Student: Which surface does the binder cover? The target is an alpha/beta hydrolase from Streptomycetaceae, possibly just one domain of it, and the binder is a nanobody.

Target sequence: MTASALHYEHPWIGRDVEDTATGRRGTLRAIAPDGDRPRPVAWLLPSGGGKEWTTDPEVLADPAPVT

Starting nanobody: QVQLVESGGGLVQAGGSLRLSCAVSGRLLSTDAIGWFRQAPGKEREFVATISRDGLLMLYADSVKGRFTISRDTAKNMVFLQMNSLKIEDTALYYCAVLPWDGGYSDDLESLVDYWGQGTQVTVSS

A model of the two together, with the target as the first chain:
Amino acid sequence: MTASALHYEHPWIGRDVEDTATGRRGTLRAIAPDGDRPRPVAWLLPSGGGKEWTTDPEVLADPAPVT
Amino acid sequence: QVQLVESGGGLVQAGGSLRLSCAVSGRLLSTDAIGWFRQAPGKEREFVATISRDGLLMLYADSVKGRFTISRDTAKNMVFLQMNSLKIEDTALYYCAVLPWDGGYSDDLESLVDYWGQGTQVTVSS
Repeated sequence: MTASALHYEHPWIGRDVEDTATGRRGTLRAIAPDGDRPRPVAWLLPSGGGKEWTTDPEVLADPAPVT
Repeated sequence: QVQLVESGGGLVQAGGSLRLSCAVSGRLLSTDAIGWFRQAPGKEREFVATISRDGLLMLYADSVKGRFTISRDTAKNMVFLQMNSLKIEDTALYYCAVLPWDGGYSDDLESLVDYWGQGTQVTVSS
């Protein structure tokens, strides 16, 4: 475990979730700061690959069931 | 109007474990988080961990990451701090706290605290 990897924990890390701000779904990779922002953001990976996007952790919803 | 009652402190050997509890009574705002701070003898009080009201977002100080786990009971207004792999430097008076927390981290989190408990002593012996 690296000391700097995550200060933040969220039970949905690693799960497919909805970003209700955009209606997109993706895998929640991490909750972490983004540059100069005062609050951490949620980092989401689109299914099938592509560029990550960020959103507010508070607007995440509908985590896919754990298999 | 908010009261905080900590429990679970005690004497434990280094490498051991201890679980602190915090019972919160009174009315909390939707943005209120519940956290733990600690103060060792001769030192300033420091942040340990916080958990959002919905129980989904947790933040830990670097010094306790991987050893301590903050959690919330399914019953409202109970927060726990599971402390594993305890070290002598974890010896401190541990305070439960209520603060308006939006997920941000700063060295000044303590200044946001609205309500403090009396504290529960944790003593780690060699």

Tutor: Mainly a strand near the target's N-terminus and the loop after it, H7 to W12. The binder's CDR2 lies alongside, with L56, L57 and L59 packing against the target while M58 and framework Y60 make backbone hydrogen bonds. CDR3 reaches the target's Y8 and R39. Numbering is sequential along each chain, without an antibody scheme. All structures and outcomes here are computed predictions, untested by experiment.

Student: Taking this as the parent sequence, what do L56->W in CDR2 and D102->W in CDR3 do?

Tutor: The mutant scores level with the parent sequence, which stays. W56 covers the target's H10, P11 and W12, as leucine does. W102 trades a backbone hydrogen bond to the target's R39 for contact with P40. The binder shifts, gaining contacts through L57 and W101 but losing the hydrogen bonds from Y60 and G103, so gains and losses may cancel.

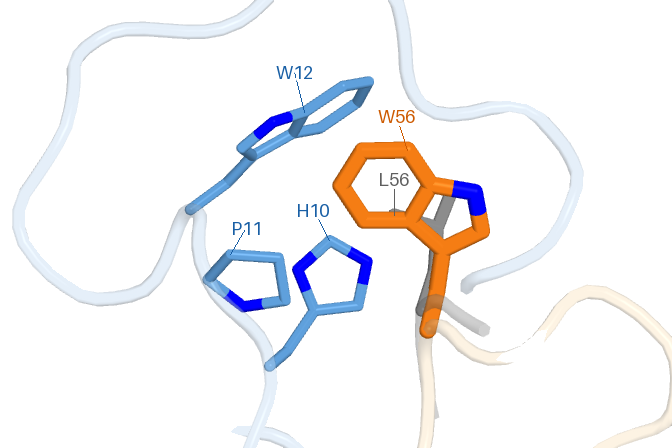
L56->W beside the target's H10, P11 and W12, with the old side chain gray, the new one orange and target residues blue. Each close-up shows one of several predicted models, with close polar atoms joined by dashes; only those that persist from model to model count as bonds in the text.

Student: What about L56->Y, with G103->N and Y105->I in CDR3?

Tutor: The predicted effect is negative, and no reliable binding arrangement emerges. The substitutions alter the leucine against the target's H10 to W12, the glycine hydrogen-bonded to its Y8, and a tyrosine grazing Y8. Any of them could be responsible.

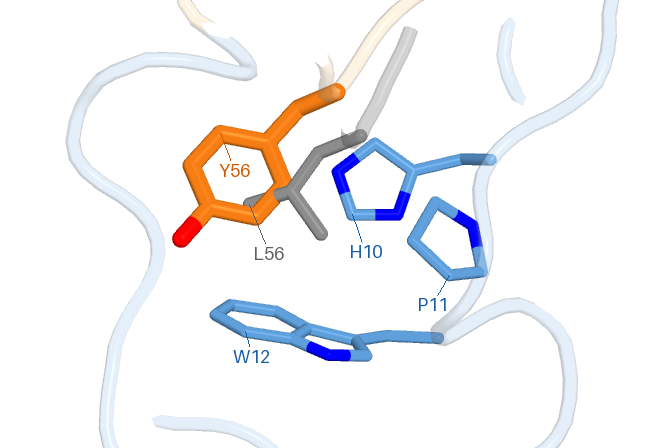
L56->Y with the target's H10, P11 and W12.

Student: And L59->Y with D102->Q?

Tutor: This mutant scores below the parent sequence and cannot be placed with confidence. L59 normally rests on the target's H7 and Y8, and D102 on R39. Tyrosine may fit the strand poorly, or glutamine may miss aspartate's attraction to arginine.

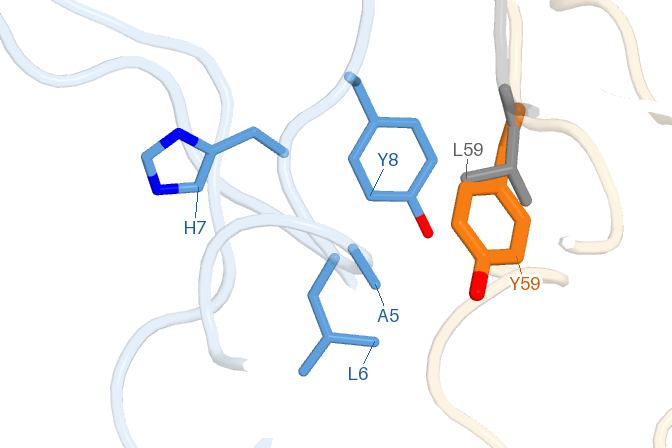
L59->Y with the target's A5, L6, H7 and Y8.

Student: Suppose those positions become L59->T and D102->M.

Tutor: The predicted effect is neutral, so neither is kept. In a shifted pose, T59 touches the target's L6 and Y8. M102 moves from the target's R39 to P40, and the binder's W101 takes up R39. Aspartate thus seems dispensable here.

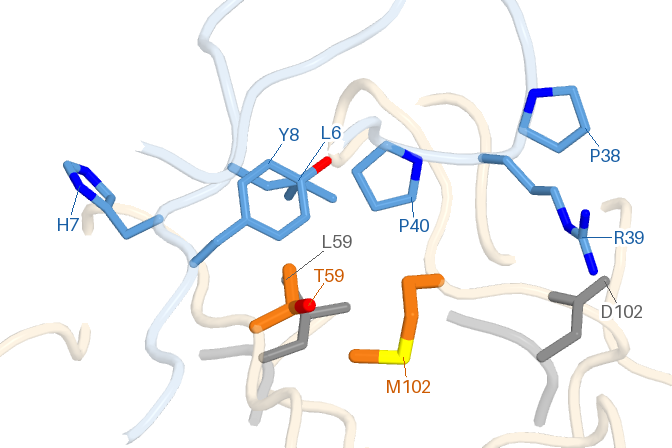
L59->T and D102->M with the target's L6 to Y8 and P38 to P40.

Student: How do M58->I and L59->F fare in CDR2?

Tutor: They score about the same as the parent sequence, which remains. I58 keeps the backbone hydrogen bond to the target's E9 but not methionine's packing there. F59 extends to the target's L6, yet the binder shifts and loses the Y60 and G103 hydrogen bonds, perhaps offsetting that.

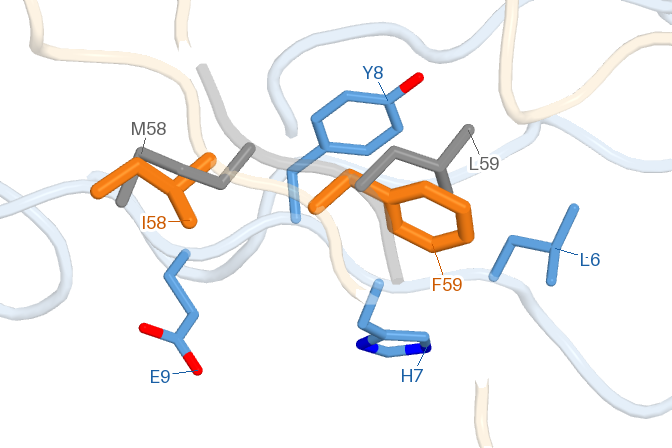
M58->I and L59->F with the target's L6, H7, Y8 and E9.

Student: What happens with S52->G and D54->R in CDR2, plus L109->I in CDR3?

Tutor: The mutant scores above the parent sequence and replaces it. None of these positions touches the target steadily beforehand. Now R54 hydrogen-bonds to the backbone of the target's E58 and L60, though the binder's L57 leaves I31. Arginine is long, donates hydrogen bonds and suits an acidic neighborhood better than aspartate. It is the likeliest contributor, but G52 and I109 could act indirectly.

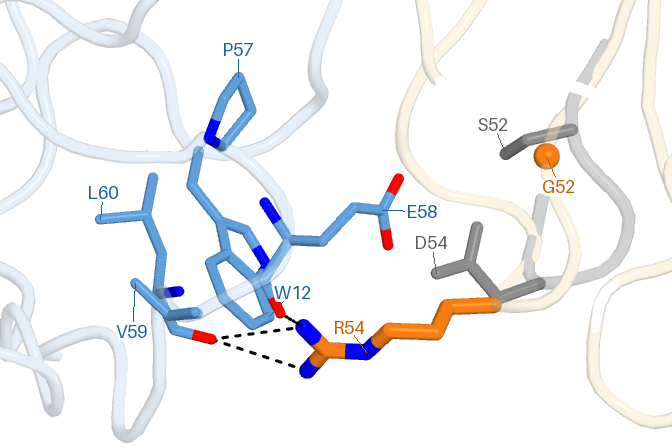
D54->R and S52->G with the target's W12 and P57 to L60.

Student: On that new parent sequence, what of L56->W with Y105->S?

Tutor: The predicted effect is strongly negative, with no dependable pose. Y105 packs against the target's M1 and L6 in this parent sequence, and serine offers little hydrophobic surface in its place. Since W56 is tolerated in the earlier mutant, I suspect the serine, although tryptophan may fit differently near R54.

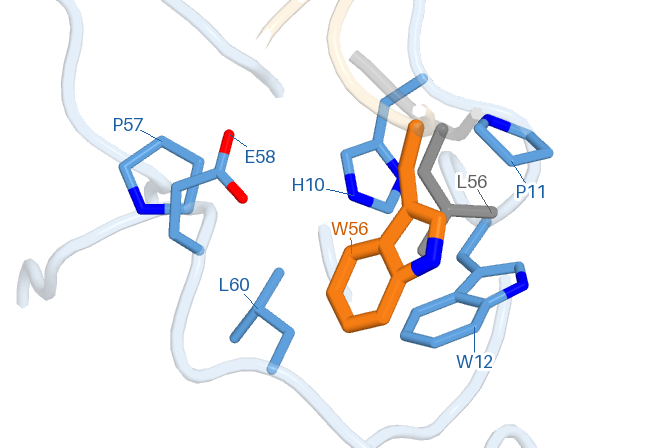
L56->W with the target's H10, P11, W12, P57, E58 and L60.

Student: And R53->Y, M58->N and Y105->V?

Tutor: That scores far below the parent sequence, and the binder's placement is uncertain. R53 only brushes the target's E58, whereas M58 packs against E9 and Y105 against M1 and L6. Shortening both packing side chains plausibly costs more, but the effects cannot be separated.

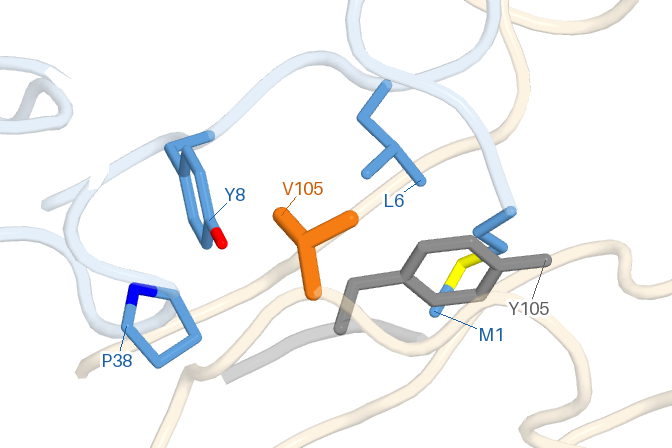
Y105->V with the target's M1, L6, Y8 and P38.

Student: What do L59->M, D102->P and Y105->L give?

Tutor: No real change in the prediction, and the parent sequence stays. M59 holds the target's L6 and Y8, P102 moves from R39 to E58, and L105 just grazes L6 and P38. New packing by the binder's F47 and L57 may compensate for that and for the lost G103 hydrogen bond. So tyrosine at 105 is not essential.

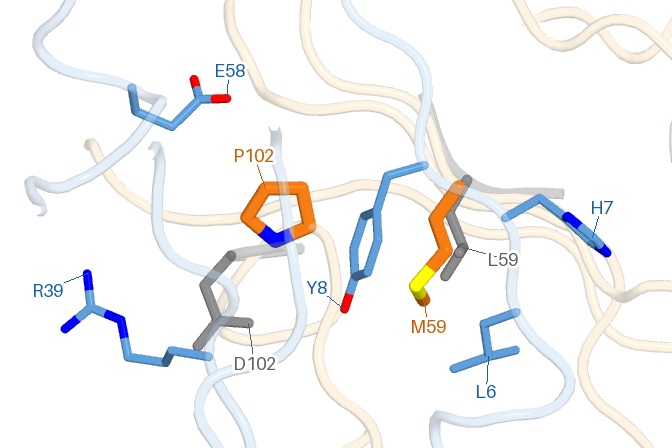
L59->M and D102->P with the target's L6, H7, Y8, R39 and E58.

Student: How about R54->K, L56->T and M58->K, all in CDR2?

Tutor: The mutant scores far below the parent sequence and finds no convincing pose. Lysine keeps the charge at 54 but lacks arginine's broad hydrogen-bonding group. Threonine offers less surface to the target's H10 to W12, and lysine at 58 is no sure gain despite the nearby E9. Together they may disturb too much of CDR2.

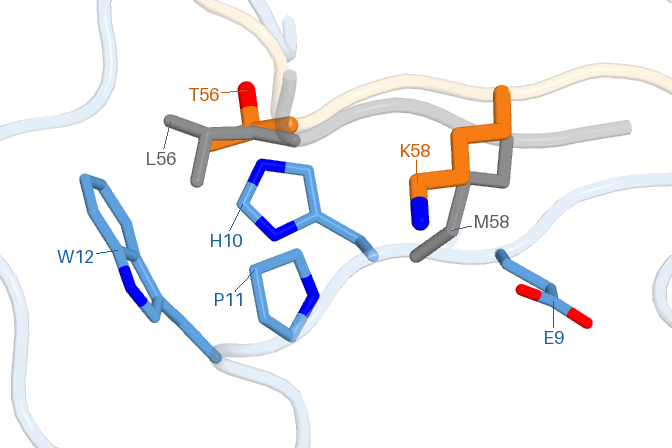
L56->T and M58->K with the target's E9, H10, P11 and W12.

Student: What follows from A33->G in CDR1, with G104->Y and I109->L in CDR3?

Tutor: The predicted effect is neutral, and none is carried forward. Y104 lies against the target's P38 and R39, which glycine only skims, while positions 33 and 109 make no lasting contact either way. Added contact need not improve a design.

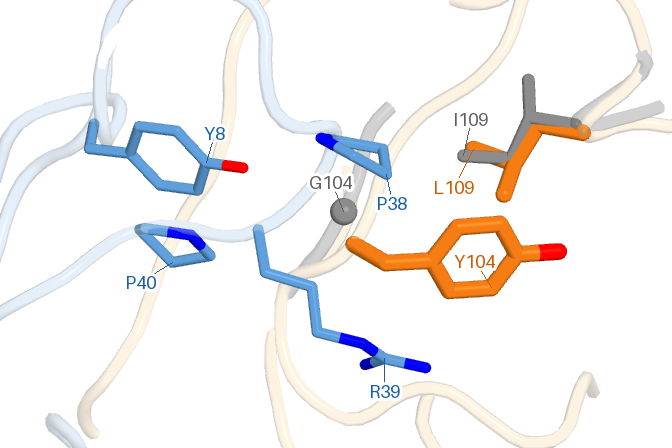
G104->Y and I109->L with the target's Y8, P38, R39 and P40.

Student: And G103->T with G104->F?

Tutor: This scores below the parent sequence. T103 loses glycine's backbone hydrogen bond to the target's Y8, F104 merely grazes P40, and the binder's Y105 comes off L6. Replacing adjacent glycines may restrict the loop's shape more than new packing by the binder's F47 and L57 can repay.

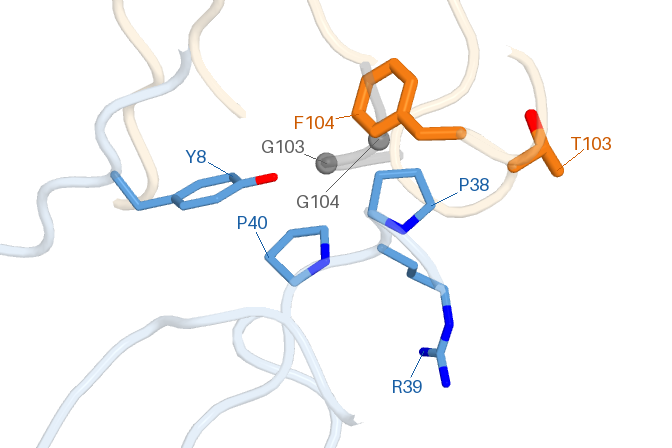
G103->T and G104->F with the target's Y8, P38, R39 and P40.

Student: What about M58->H with G104->W?

Tutor: The predicted effect is negative. H58 keeps the backbone hydrogen bond to the target's E9 but loses the packing. W104 only skims the target's L6, Y8 and P40, and G103's hydrogen bond disappears. The large ring may rearrange CDR3 without finding a good surface.

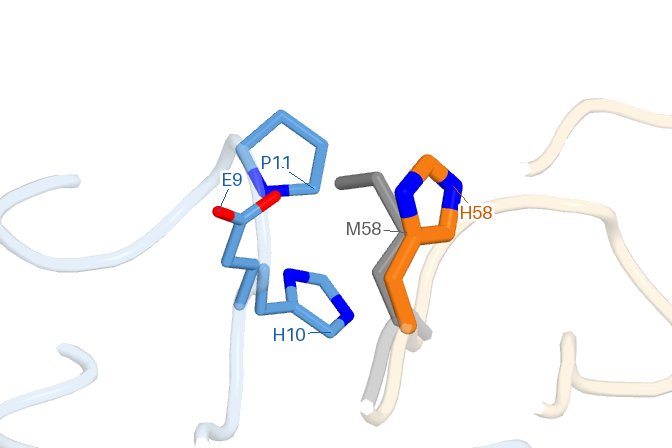
M58->H with the target's E9, H10 and P11.

Student: How does R54->S with P100->R in CDR3 compare?

Tutor: It scores below the parent sequence, with no trustworthy pose. Serine is probably too short to reach the backbone of the target's E58 and L60. That fits a useful role for R54, but P100, though not in steady contact, could matter for loop shape.

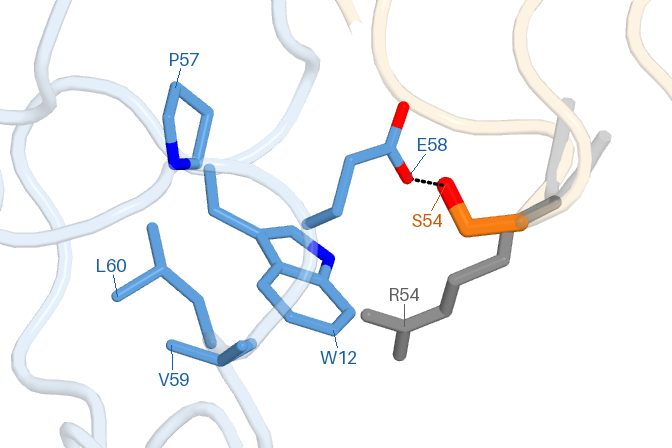
R54->S with the target's W12 and P57 to L60.

Student: And M58->R with L59->N?

Tutor: The predicted effect is negative. R58 retains the backbone hydrogen bond to the target's E9, yet loses the packing and forms no salt bridge. N59 hydrogen-bonds to the backbone of the target's H7 and still touches Y8, but leaves L6. Polar groups seem a poor trade for this packing.

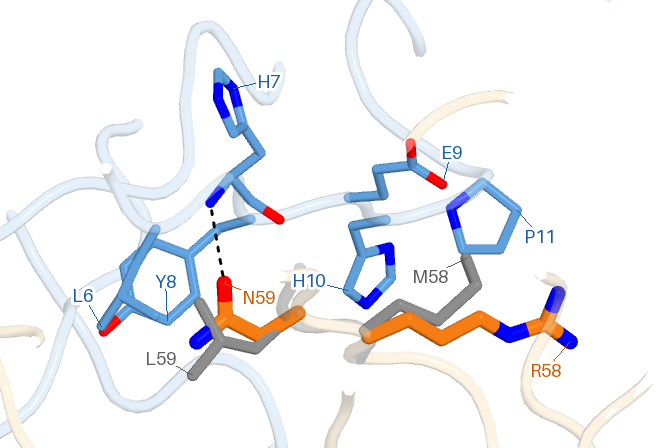
M58->R and L59->N with the target's L6 to P11.

Student: What do L59->Y and G103->I do together?

Tutor: They score below the parent sequence. Y59 touches the target's H7 and Y8 but not L6, and I103 loses the hydrogen bond to Y8. Both mutants carrying Y59 fall behind, although phenylalanine is tolerated, so size alone seems an incomplete explanation.

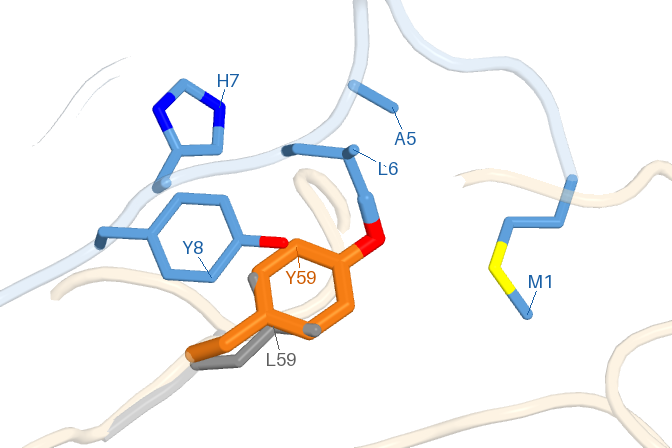
L59->Y with the target's M1 and A5 to Y8.

Student: And L59->V with G103->S?

Tutor: The predicted effect is strongly positive, and this becomes the parent sequence. V59 packs against the target's L6 and Y8, the binder's F47 joins it at L6, and W101 gains the target's D56 and P57. Valine is hydrophobic and favors strand conformations, which may suit this spot. S103 makes no steady contact, so glycine's hydrogen bond is expendable. The contacts do not explain the size of the gain or say which substitution supplies it.

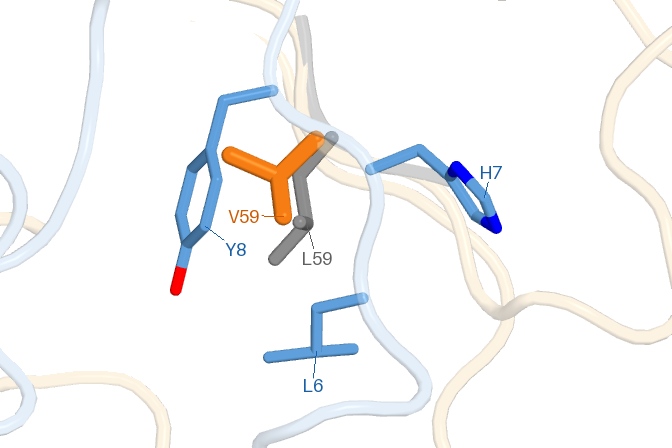
L59->V with the target's L6, H7 and Y8.

Student: From there, what about P100->N and S111->A in CDR3?

Tutor: The mutant scores above the parent sequence, and both are kept. Neither position touches the target steadily, before or after. However, the binder's W101 moves from the target's D56, P57 and E58 to P38 and R39, and the binder's L57 gains P40. Removing proline may let CDR3 settle differently, though alanine could also contribute.

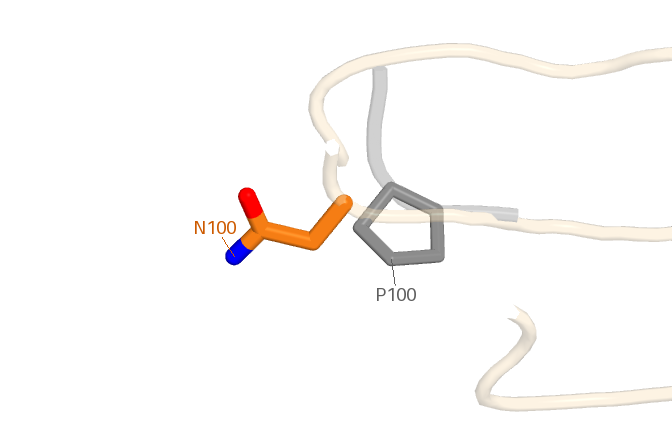
P100->N, with no target residue close enough to be drawn.

Student: Which design is best overall?

Tutor: That one, carrying S52->G, D54->R, L59->V, P100->N, G103->S, L109->I and S111->A. It scores far above the starting nanobody, with a confidently predicted interface.

Final sequence: QVQLVESGGGLVQAGGSLRLSCAVSGRLLSTDAIGWFRQAPGKEREFVATIGRRGLLMVYADSVKGRFTISRDTAKNMVFLQMNSLKIEDTALYYCAVLNWDSGYSDDIEALVDYWGQGTQVTVSS

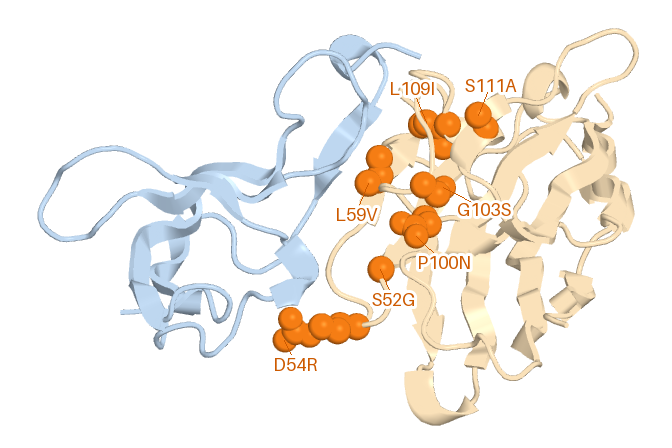
The whole final complex, with the target pale blue, the binder pale orange and side chains that differ from the start as orange spheres.

Student: So what does this target want from a binder?

Tutor: The predictions favor backbone pairing along its N-terminal strand, with the binder's M58, Y60 and D62 meeting the target's E9, H7 and A5. Around that, they favor leucine at 56 against the target's H10 to W12, methionine at 58 against E9, and a compact hydrophobic residue such as valine at 59 against L6 and Y8. Arginine at 54 reaches the backbone of the target's E58 and L60. In CDR3, W101 covers the target's P38 to P40, I109 meets L6 and P38, and D102 forms a salt bridge with R39, though earlier designs tolerate its replacement.

The predictions lean against polar or charged residues at 58, tyrosine or asparagine at 59, replacing R54, anything larger than serine at 103 and anything smaller than leucine at 105, while large rings at 104 bring no gain. Because every substitution comes with others, these are tendencies rather than isolated effects.